# Side-chain replacements in a nanobody against a bacterial antibiotic biosynthesis monooxygenase

The target, a bacterial antibiotic biosynthesis monooxygenase (possibly one domain of it): MIAIIVDFEAKPGHGADLRDALLAQASNSKTHEPGCRHFDVVANPDNPEQFLLYELYDDAAAVEAHRAADYYARFRETIDPIVARRDFRQWELL

The starting nanobody binder, numbered sequentially along its chain: QVQLVESGGGLVQVGGSLRLSCVVSGSVSSLGIMGWYRQAPGKRREMVADIFRSGFANYAGSVKGRFTISRDNAKKTSYLQMNNVKPEDTGVYYCRLLDSPLYWGQGTQVTVSS

Folding the sequences together gives this model.
């Protein structure tokens, strides 16, 4: 399985806006992507602008299906003006 | 069943103004992020404006300073105020709710006449 880990930091004052977008994306992936096994949105209790996503996919085709979803494209467009930092990592789950 | 219903489209003269409304009916998990997209003939659907629950709004560069998005959470409604309209603003305007799932309205036609 493929593990995707994303660190997000919102621009100052946009933590709640980013949270809304991340939760909608997580729900859409878990509901509509049969190859999405897990999708957590984790908040930093000490910094309201910081989040971590932990995502699990069956394989590379499942990751491609996730990136091809219309709601993913809309999500990326929506958060672009409010995100200060995004760090992406793709690892293999043993 | 969730439905998004646009209204307020029609014919408007270049330099004129028009206000679009979108009402959300049915049970939604949240009214998180509302927005407007448009599609001109032969073109792809493009973002016009988004508005977050906080009231923060983001606009396409082509409409900045001319269009204003707003929302009324009690009425489950978003508004697009279109001022100083141009011929390139002609198209079908779609209301959008980015929730789970992503919801679209049926579209309302806006035609800018010279």
């Amino acid at each position: 399985m493929i593990a995707i880990i994303v660190d997000f930091e919102a621009k100052p004052g946009h933590g709640a806006d980013l949270r809304d977008a991340l939760l909608a994306q997580a729900s859409n992936s878990k509901t509509h992507e049969p190859g999405c096994r897990h999708f957590d949105v984790v908040a930093n209790p000490d910094n309201p602008e910081q989040f971590l996503l932990y995502e699990l996919y069956d394989d590379a085709a499942a990751v491609e299906a996730h990136r091809a979803a219309d709601y993913y494209a809309r999500f990326r467009e929506t958060i672009d003006p409010i995100v200060a930092r995004r760090d992406f990592r793709q690892w293999e789950l043993l | 069943q969730v439905q998004l219903v646009e209204s307020g489209g029609g014919l408007v003269q270049v330099g004129g103004s028009l206000r679009l409304s979108c009402v959300v009916s049915g049970s939604v998990s949240s009214l998180g992020i509302m927005g407007w997209y448009r599609q001109a003939p032969g073109k792809r659907r493009e973002m016009v404006a988004d508005i977050f629950r906080s009231g923060f709004a983001n606009y396409a560069g082509s409409v900045k300073g001319r269009f204003t998005i707003s929302r009324d959470n009690a009425k489950k409604t978003s508004y697009l105020q279109m001022n100083n309209v141009k011929p390139e603003d002609t198209g079908v305007y779609y209301c959008r709710l980015l929730d789970s799932p992503l919801y679209w309205g049926q579209g309302t036609q806006v035609t800018v006449s010279s």

However plausible they look, all structures and binding effects described here were computed, not measured.

## Design 1: Ile33→Thr/Arg53→His/Ser54→Lys

Ile33→Thr/Arg53→His/Ser54→Lys was strongly disfavored by the calculation. In the starting binder, Ile33 of CDR1 lay against target Asp20, Ala21 and Thr78. In CDR2, Arg53 formed a salt bridge with target Asp20, and Ser54 hydrogen-bonded to target Asp17. The variant had no reliable pose. Histidine is shorter than arginine and usually neutral, so a lost salt bridge was one plausible cause. The starting design remained the running best.

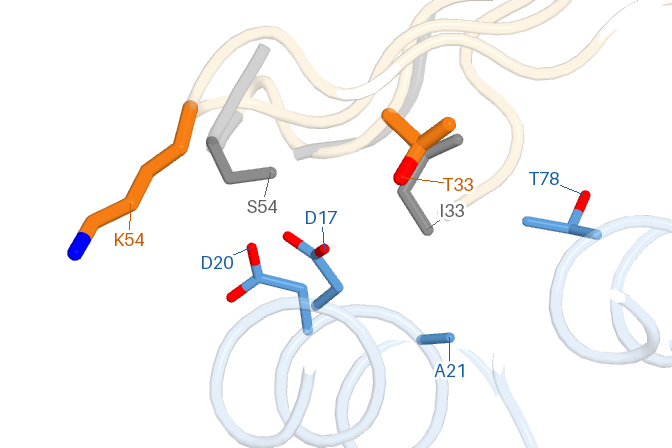
Ile33→Thr and Ser54→Lys laid onto the earlier pose near target Asp17, Asp20, Ala21 and Thr78, with old side chains gray, new ones orange and target residues blue. Here and below, any dashes link polar atoms that lie close in one sampled model; the description keeps to bonds found in a majority of the models.

## Design 2: Phe56→Glu/Leu102→Gly

Phe56→Glu/Leu102→Gly brought a large predicted loss. The binder's Phe56 in CDR2 had rested against target His14 and Ile82, and its Leu102 in CDR3 against target Asp70, Tyr71 and Arg74. Removing hydrophobic bulk from two separate patches may explain why no dependable complex emerged.

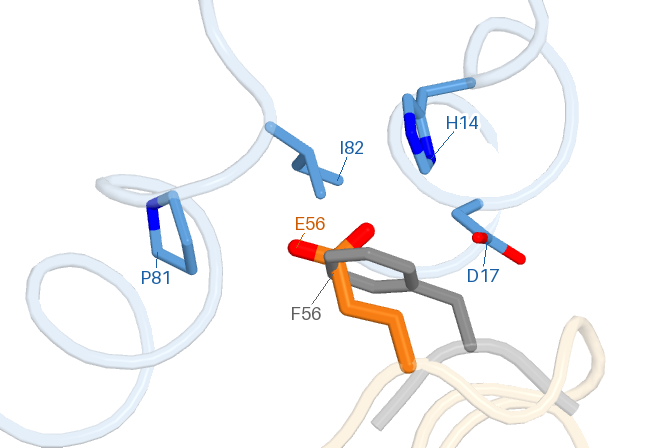
Phe56→Glu beside target His14, Asp17, Pro81 and Ile82.

## Design 3: Asp99→Gly/Ser100→Gly

Asp99→Gly/Ser100→Gly left predicted binding essentially unchanged and was not carried forward. In the binder's CDR3, Asp99 had made a backbone hydrogen bond to target Asn28, and Ser100 had bonded to target Ser27 and Asn28. The glycines only grazed this area, and some contacts elsewhere disappeared. New packing may have compensated: binder Phe56 reached target Pro81, and binder Leu98 reached target Ala21 and Ala24.

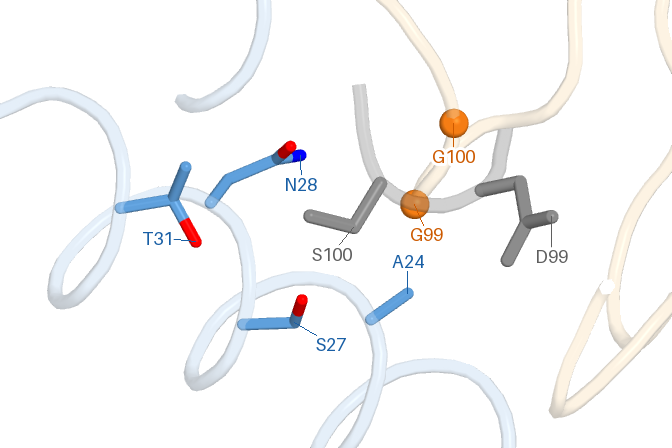
Asp99→Gly and Ser100→Gly near target Ala24, Ser27, Asn28 and Thr31.

## Design 4: Leu98→Phe/Leu102→Pro

Leu98→Phe/Leu102→Pro was predicted to impair binding severely. These CDR3 leucines had covered a helical part of the target, Leu98 at Thr78 and Leu102 around Asp70, Tyr71 and Arg74. The variant could not be placed with confidence. Phenylalanine needs more room and proline restricts the backbone, so either could have disturbed the fit.

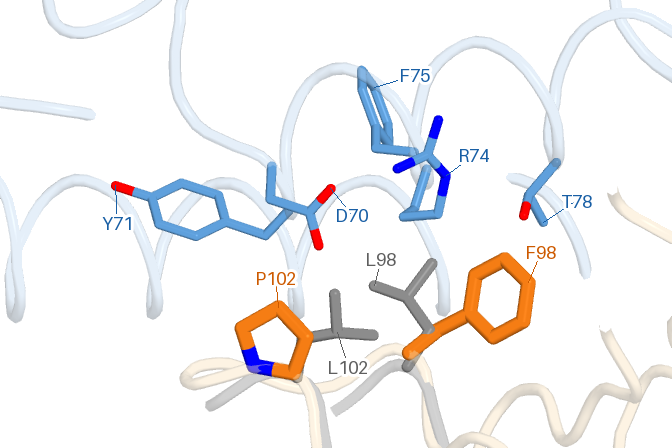
Leu98→Phe and Leu102→Pro laid onto the earlier pose by target Asp70, Tyr71, Arg74 and Thr78.

## Design 5: Ala57→Thr/Pro101→Ser

Ala57→Thr/Pro101→Ser was superior by the score and became the running best. Direct contacts did not explain this. Binder position 57 in CDR2 made no steady contact before or after, while Pro101 in CDR3 had only brushed target Asn28 and His32, and the serine held no lasting contact.

The pose shifted, however, perhaps because the loops could settle differently. Binder Ile33 left target Ala21 and Thr78 and met Asp17. Binder Phe52 gained target Pro81, and the framework's Met47 gained target Glu77. In the new arrangement, binder Arg53 formed salt bridges with both Asp17 and Asp20 of the target.

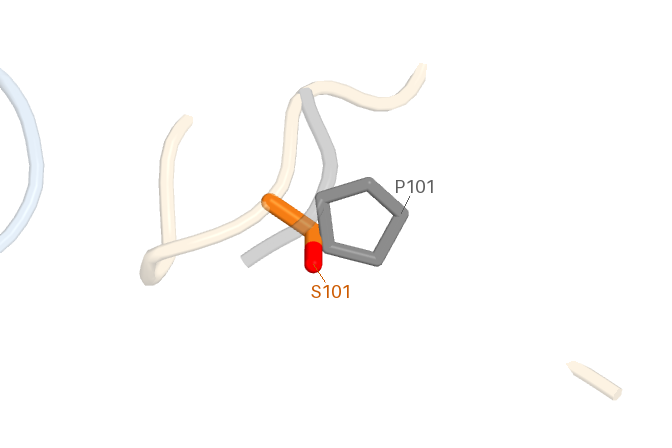
Pro101→Ser with the old binder laid onto the new pose, and no target residue close enough to draw.

## Design 6: Ile33→Leu/Phe52→Leu

With Ile33→Leu/Phe52→Leu, the design was far inferior to the running best by the score, and its pose was uncertain. Binder Ile33 had touched target Asp17, while Phe52 in CDR2 had spanned the target's helical Asp17 and loop residues Pro81 and Ile82. Both replacements stayed hydrophobic, which suggested that shape mattered: leucine branches differently from isoleucine and lacks phenylalanine's broad, flat face.

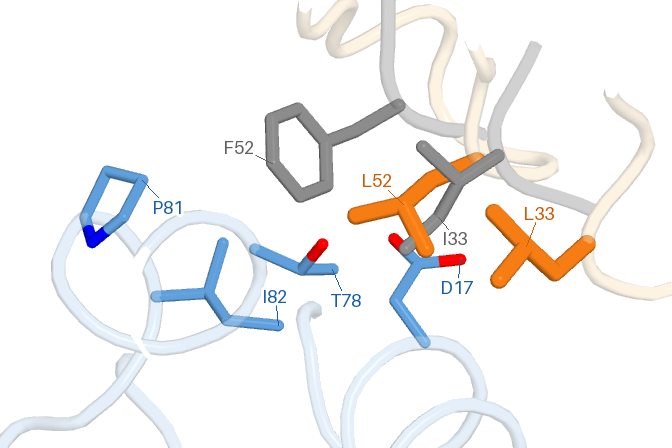
Ile33→Leu and Phe52→Leu near target Asp17, Thr78, Pro81 and Ile82.

## Design 7: Phe52→Ile/Arg53→Leu/Arg96→Asn

The calculation heavily disfavored Phe52→Ile/Arg53→Leu/Arg96→Asn and gave it no trustworthy pose. Besides its two salt bridges, binder Arg53 had hydrogen-bonded to the backbone of target Ala16, and a leucine side chain can do neither. The ring of binder Phe52 was also gone, as was Arg96 in CDR3, which had bonded to target Thr78. Any of these losses could have contributed.

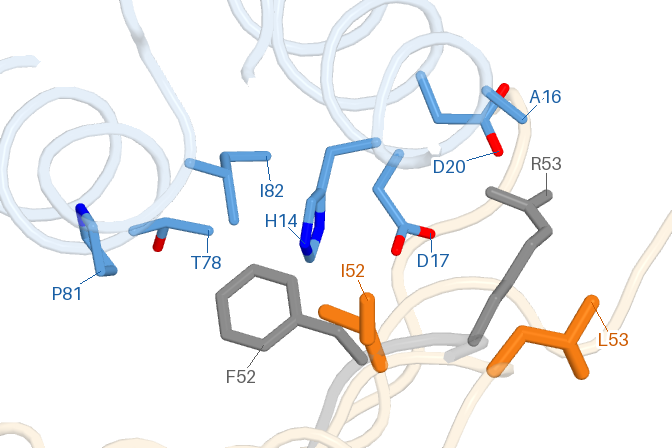
Phe52→Ile and Arg53→Leu laid onto the earlier pose by target Ala16, Asp17, Asp20, Pro81 and Ile82.

## Design 8: Ile33→Asn/Arg53→His/Asn58→Trp

A large predicted loss followed Ile33→Asn/Arg53→His/Asn58→Trp. The binder gave up Ile33's nonpolar contact with target Asp17 and Arg53's pairing with both target aspartates. Binder Asn58 in CDR2 already sat against target Pro81, so tryptophan may have been too bulky there, though no reliable pose was available to show it.

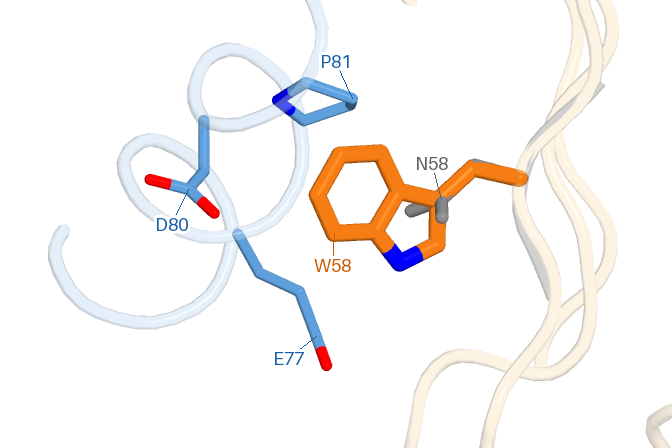
Asn58→Trp laid onto the earlier pose near target Glu77, Asp80 and Pro81.

## Design 9: Gly32→Met/Arg53→Tyr/Phe56→Trp

Gly32→Met/Arg53→Tyr/Phe56→Trp was predicted to impair binding greatly. Binder Gly32 in CDR1 had just skimmed target Asp17, and binder Phe56 had fitted against target His14 and Pro81. Both positions grew, and the complex became uncertain. Crowding was possible, but tyrosine also lacked the positive charge that Arg53 had offered the target's aspartates.

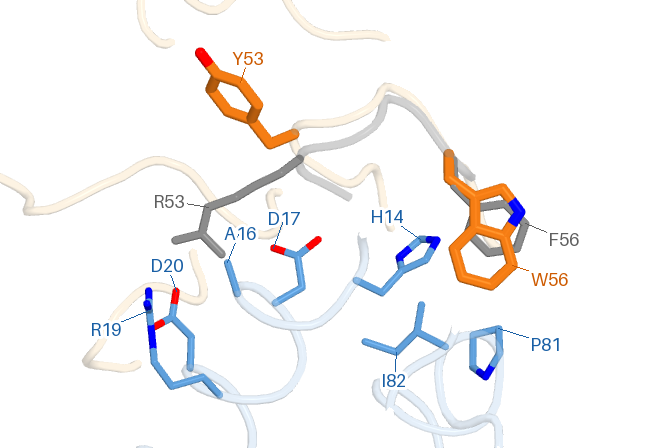
Arg53→Tyr and Phe56→Trp laid onto the earlier pose by target His14, Asp17, Asp20 and Pro81.

## Design 10: Arg53→Asp/Asp99→Tyr/Ser100→Tyr

By the score, Arg53→Asp/Asp99→Tyr/Ser100→Tyr was greatly inferior, and no credible pose was found. Binder Asp99 had sat near the like-charged target Asp20, and binder Ser100 against target Asp20 and Leu23. Although one acid was removed, another now occupied position 53, which had faced target Asp17 and Asp20. Turning that attraction into repulsion was the likeliest problem, and the tyrosines could not be judged separately.

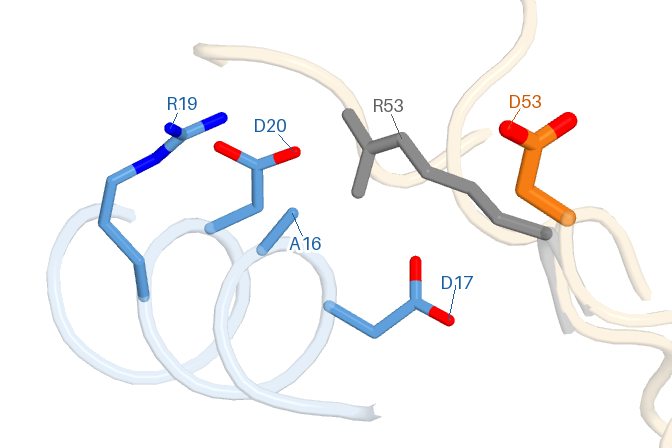
Arg53→Asp laid onto the earlier pose beside target Ala16, Asp17, Arg19 and Asp20.

## Design 11: Phe52→Leu/Ser100→Tyr/Leu102→Ile

Phe52→Leu/Ser100→Tyr/Leu102→Ile was sharply disfavored by the calculation. Binder Ser100 and Leu102 had lain along a target helix, the former at Asp20 and Leu23 and the latter at Ala24. Without a dependable pose, the effect of reshaping them was unclear. Loss of the binder's Phe52 ring was a suspect, since designs 6 and 7 shared it.

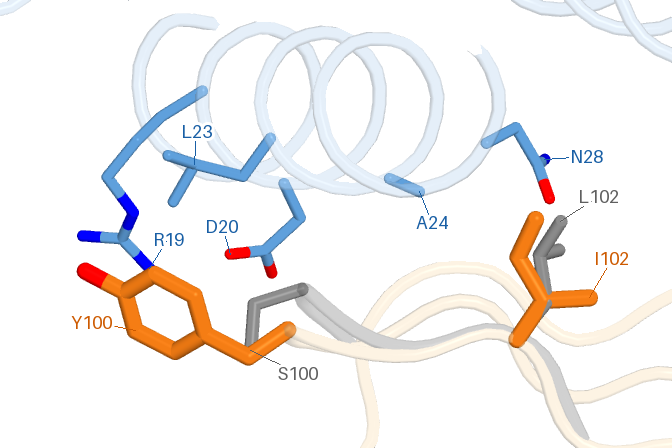
Ser100→Tyr and Leu102→Ile laid onto the earlier pose near target Arg19, Asp20, Leu23 and Ala24.

## Design 12: Ile33→Leu/Phe56→Glu

Ile33→Leu/Phe56→Glu gave a predicted loss. Binder Leu33 only grazed target Asp17, where isoleucine had packed. Binder Glu56 stayed against target His14 and hydrogen-bonded to it, but lost phenylalanine's contact with target Pro81. Nearer the CDR3 side, binder Ser100 gained a backbone bond to target Asp20 and let go of Leu23. The added hydrogen bonds apparently did not repay the lost nonpolar packing.

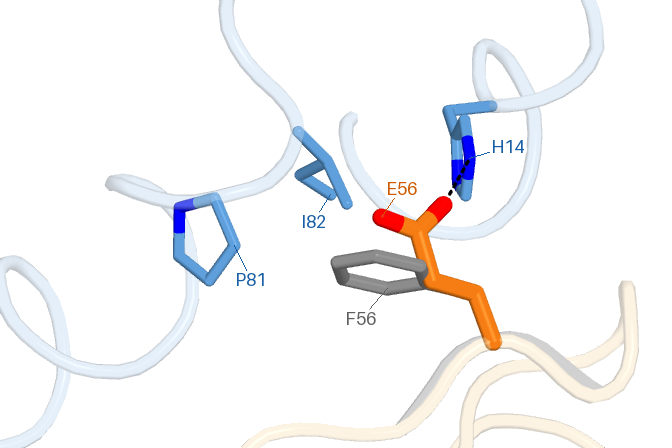
Phe56→Glu beside target His14, Pro81 and Ile82.

## Design 13: Ser30→Asp/Asp50→Asn/Ser100→Tyr

Ser30→Asp/Asp50→Asn/Ser100→Tyr was predicted to improve binding and became the running best, retaining Thr57 and Ser101. Binder position 30 in CDR1 had no steady contact either way, and position 50 in CDR2 only brushed target Thr78 as aspartate or asparagine.

The visible change was at binder position 100. Tyrosine kept serine's contact with target Leu23, lay against and hydrogen-bonded to target Arg19, and made a backbone bond to target Asp20. A ring with a polar tip suits such a mixed surface, making Tyr100 a plausible contributor, although it was never tested alone. Its presence in designs 10 and 11 suggested that companion replacements had driven those losses.

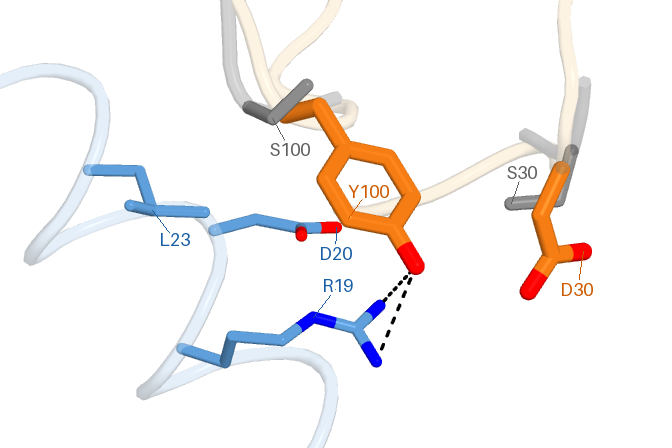
Ser100→Tyr and Ser30→Asp, shown with target Arg19, Asp20 and Leu23.

## Design 14: Gly32→Tyr/Asn50→Asp/Tyr100→Glu

Gly32→Tyr/Asn50→Asp/Tyr100→Glu produced a large predicted loss against the new running best. The pose shifted, and binder Tyr32 lay on target Asp20, Leu23 and Ala24, overlapping the patch Tyr100 had occupied. Binder Glu100 did not pair with target Arg19 and made only a backbone bond to target Ser27. Binder position 50 still just brushed target Thr78. The new ring may have displaced a better arrangement, since binder Ile33, Met47 and Phe52 each lost a contact gained in design 5.

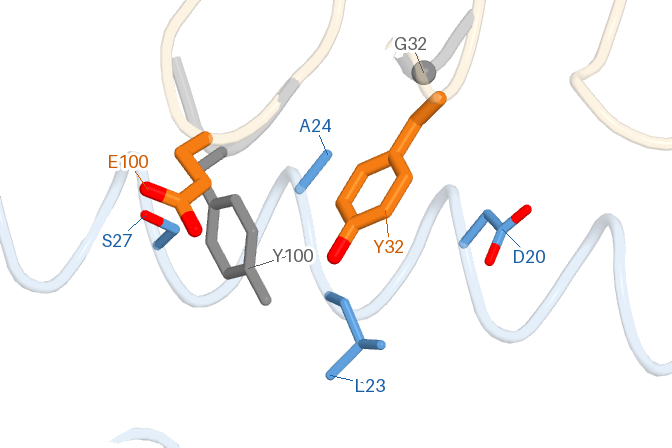
Gly32→Tyr and Tyr100→Glu near target Asp20, Leu23, Ala24 and Ser27, with the old binder laid onto the new pose.

## Design 15: Ile33→Lys/Phe56→Ser/Tyr100→Trp

Ile33→Lys/Phe56→Ser/Tyr100→Trp ranked as far inferior by the score and yielded no reliable complex. Binder Lys33 might have paired with target Asp17, but it sacrificed a compact hydrophobic side chain. Serine at 56 was probably too small to cover target His14 and Pro81, while tryptophan at 100 lacked tyrosine's hydroxyl for bonding to target Arg19.

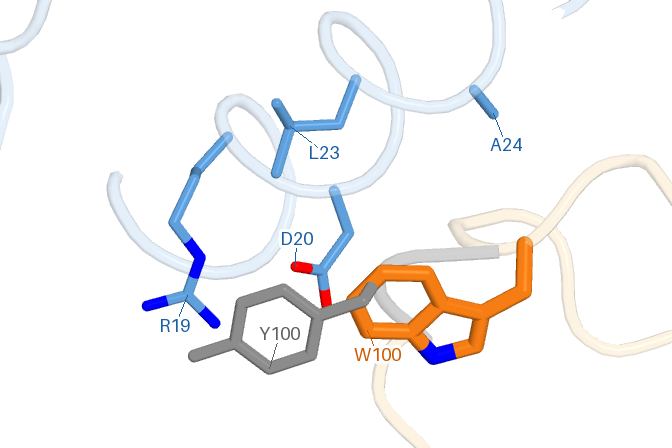
Tyr100→Trp laid onto the earlier pose by target Arg19, Asp20, Leu23 and Ala24.

## Design 16: Ile33→Leu/Ser54→Lys/Tyr100→Asn

The calculation disfavored Ile33→Leu/Ser54→Lys/Tyr100→Asn. Binder Leu33 again made only glancing contacts. Binder Ser54 had skimmed target His14, and the lysine leaned on target Gly13 without forming a salt bridge. Binder Asn100 kept the backbone bond to target Asp20 but lost target Arg19 and Leu23, supporting the inference that tyrosine's side chain had been useful.

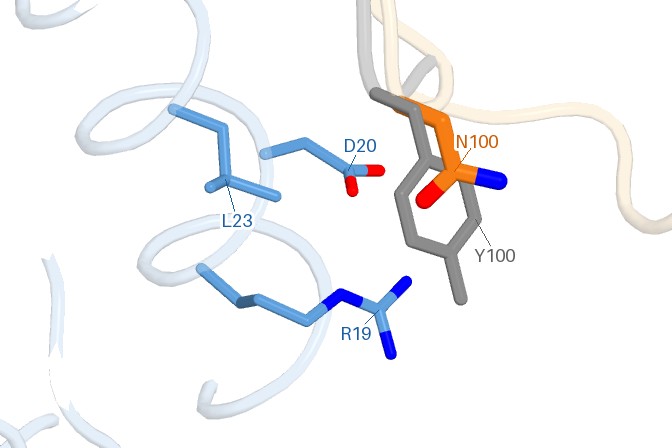
Tyr100→Asn beside target Arg19, Asp20 and Leu23.

## Design 17: Phe52→Leu/Arg96→Lys

Phe52→Leu/Arg96→Lys was predicted to impair binding substantially. In a shifted pose, binder Leu52 kept target Asp17 and Ile82 but traded Pro81 for Thr78. Binder Lys96 lost arginine's hydrogen bond to target Thr78, although binder Asn50 formed one instead. Binder Asn58 also left target Pro81, and binder Tyr37 left target Arg74. Preserving hydrophobicity and charge was apparently insufficient without the original shapes.

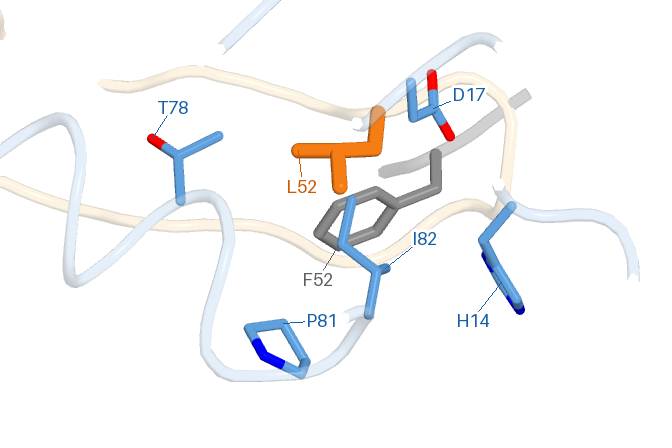
Phe52→Leu among target His14, Asp17, Thr78, Pro81 and Ile82.

## Design 18: Phe52→Leu/Phe56→Arg/Leu98→Ile

For Phe52→Leu/Phe56→Arg/Leu98→Ile, the predicted loss was large. The binder's two phenylalanines had covered the target loop around Pro81, and its Leu98 had lain on target Asp20 and Ala21. The variant was modelled in a different pose altogether: Leu52 met target Ile2 and Glu92, Arg56 formed a salt bridge with Glu92, and Ile98 touched target Glu64. Removing both rings probably undermined the original site, and the new contacts did not compensate.

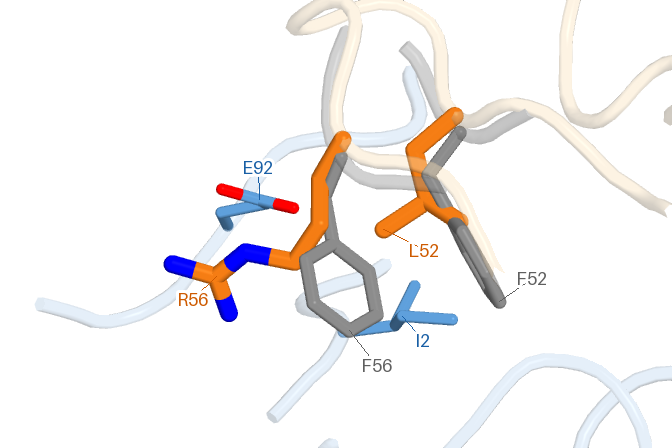
Phe52→Leu and Phe56→Arg near target Ile2 and Glu92, with the old binder laid onto the new pose.

## Design 19: Asn58→Ile/Leu98→Ile/Asp99→Ser

Asn58→Ile/Leu98→Ile/Asp99→Ser was about neutral by the score and was not kept. Binder Ile58 preserved the contact with target Pro81, and Ile98 kept target Asp20 but lost Ala21. Binder Ser99 removed the like-charge pairing with target Asp20. Elsewhere, binder Ile33 gained target Thr78 while Phe52 lost target Pro81, so small benefits and costs may have cancelled.

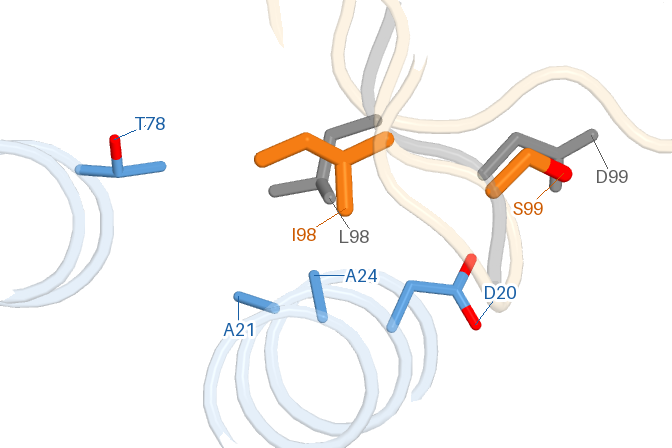
Leu98→Ile and Asp99→Ser near target Asp20, Ala21, Ala24 and Thr78.

## The overall best design

Design 13 was the overall best, carrying Ser30→Asp/Asp50→Asn/Ala57→Thr/Ser100→Tyr/Pro101→Ser. It was far superior to the starting nanobody by the score, and its interface was predicted with confidence.

Its sequence: QVQLVESGGGLVQVGGSLRLSCVVSGSVSDLGIMGWYRQAPGKRREMVANIFRSGFTNYAGSVKGRFTISRDNAKKTSYLQMNNVKPEDTGVYYCRLLDYSLYWGQGTQVTVSS

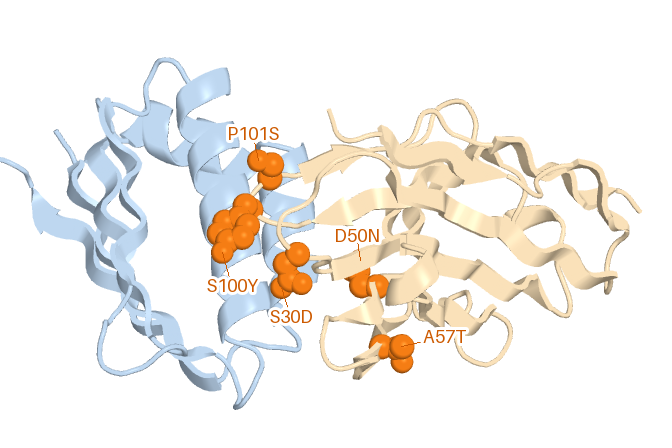
The whole final complex, with the target pale blue, the binder pale orange and side chains that differ from the start as orange spheres.

## What the predictions favor for this target

The predictions favored a long, positive side chain at binder position 53, where arginine paired with target Asp17 and Asp20 despite the nearby target Arg19. They also favored phenylalanines at binder positions 52 and 56, together covering target His14, Asp17, Pro81 and Ile82, and a branched hydrophobic Ile33 against target Asp17. Every design that changed one of these four was disfavored, though each carried other replacements too.

In CDR3, the preferred arrangement placed Tyr100 across target Arg19 and Leu23, Leu98 on target Asp20 and Ala21, and Arg96 in a hydrogen bond with target Thr78. The binder's framework completed the interface, with Tyr37 and Trp104 against target Arg74 and Met47 against target Glu77. Binder positions 58, 98 and 99 tolerated modest changes, and the Thr57/Ser101 pair was favored without touching the target steadily.

The calculations argued against removing or reversing the charge at binder position 53, replacing either phenylalanine, adding bulk at 32, or giving up Tyr100. Even conservative replacements at 33 and 52 accompanied predicted losses, so a good candidate would preserve side-chain shape there as well as chemistry.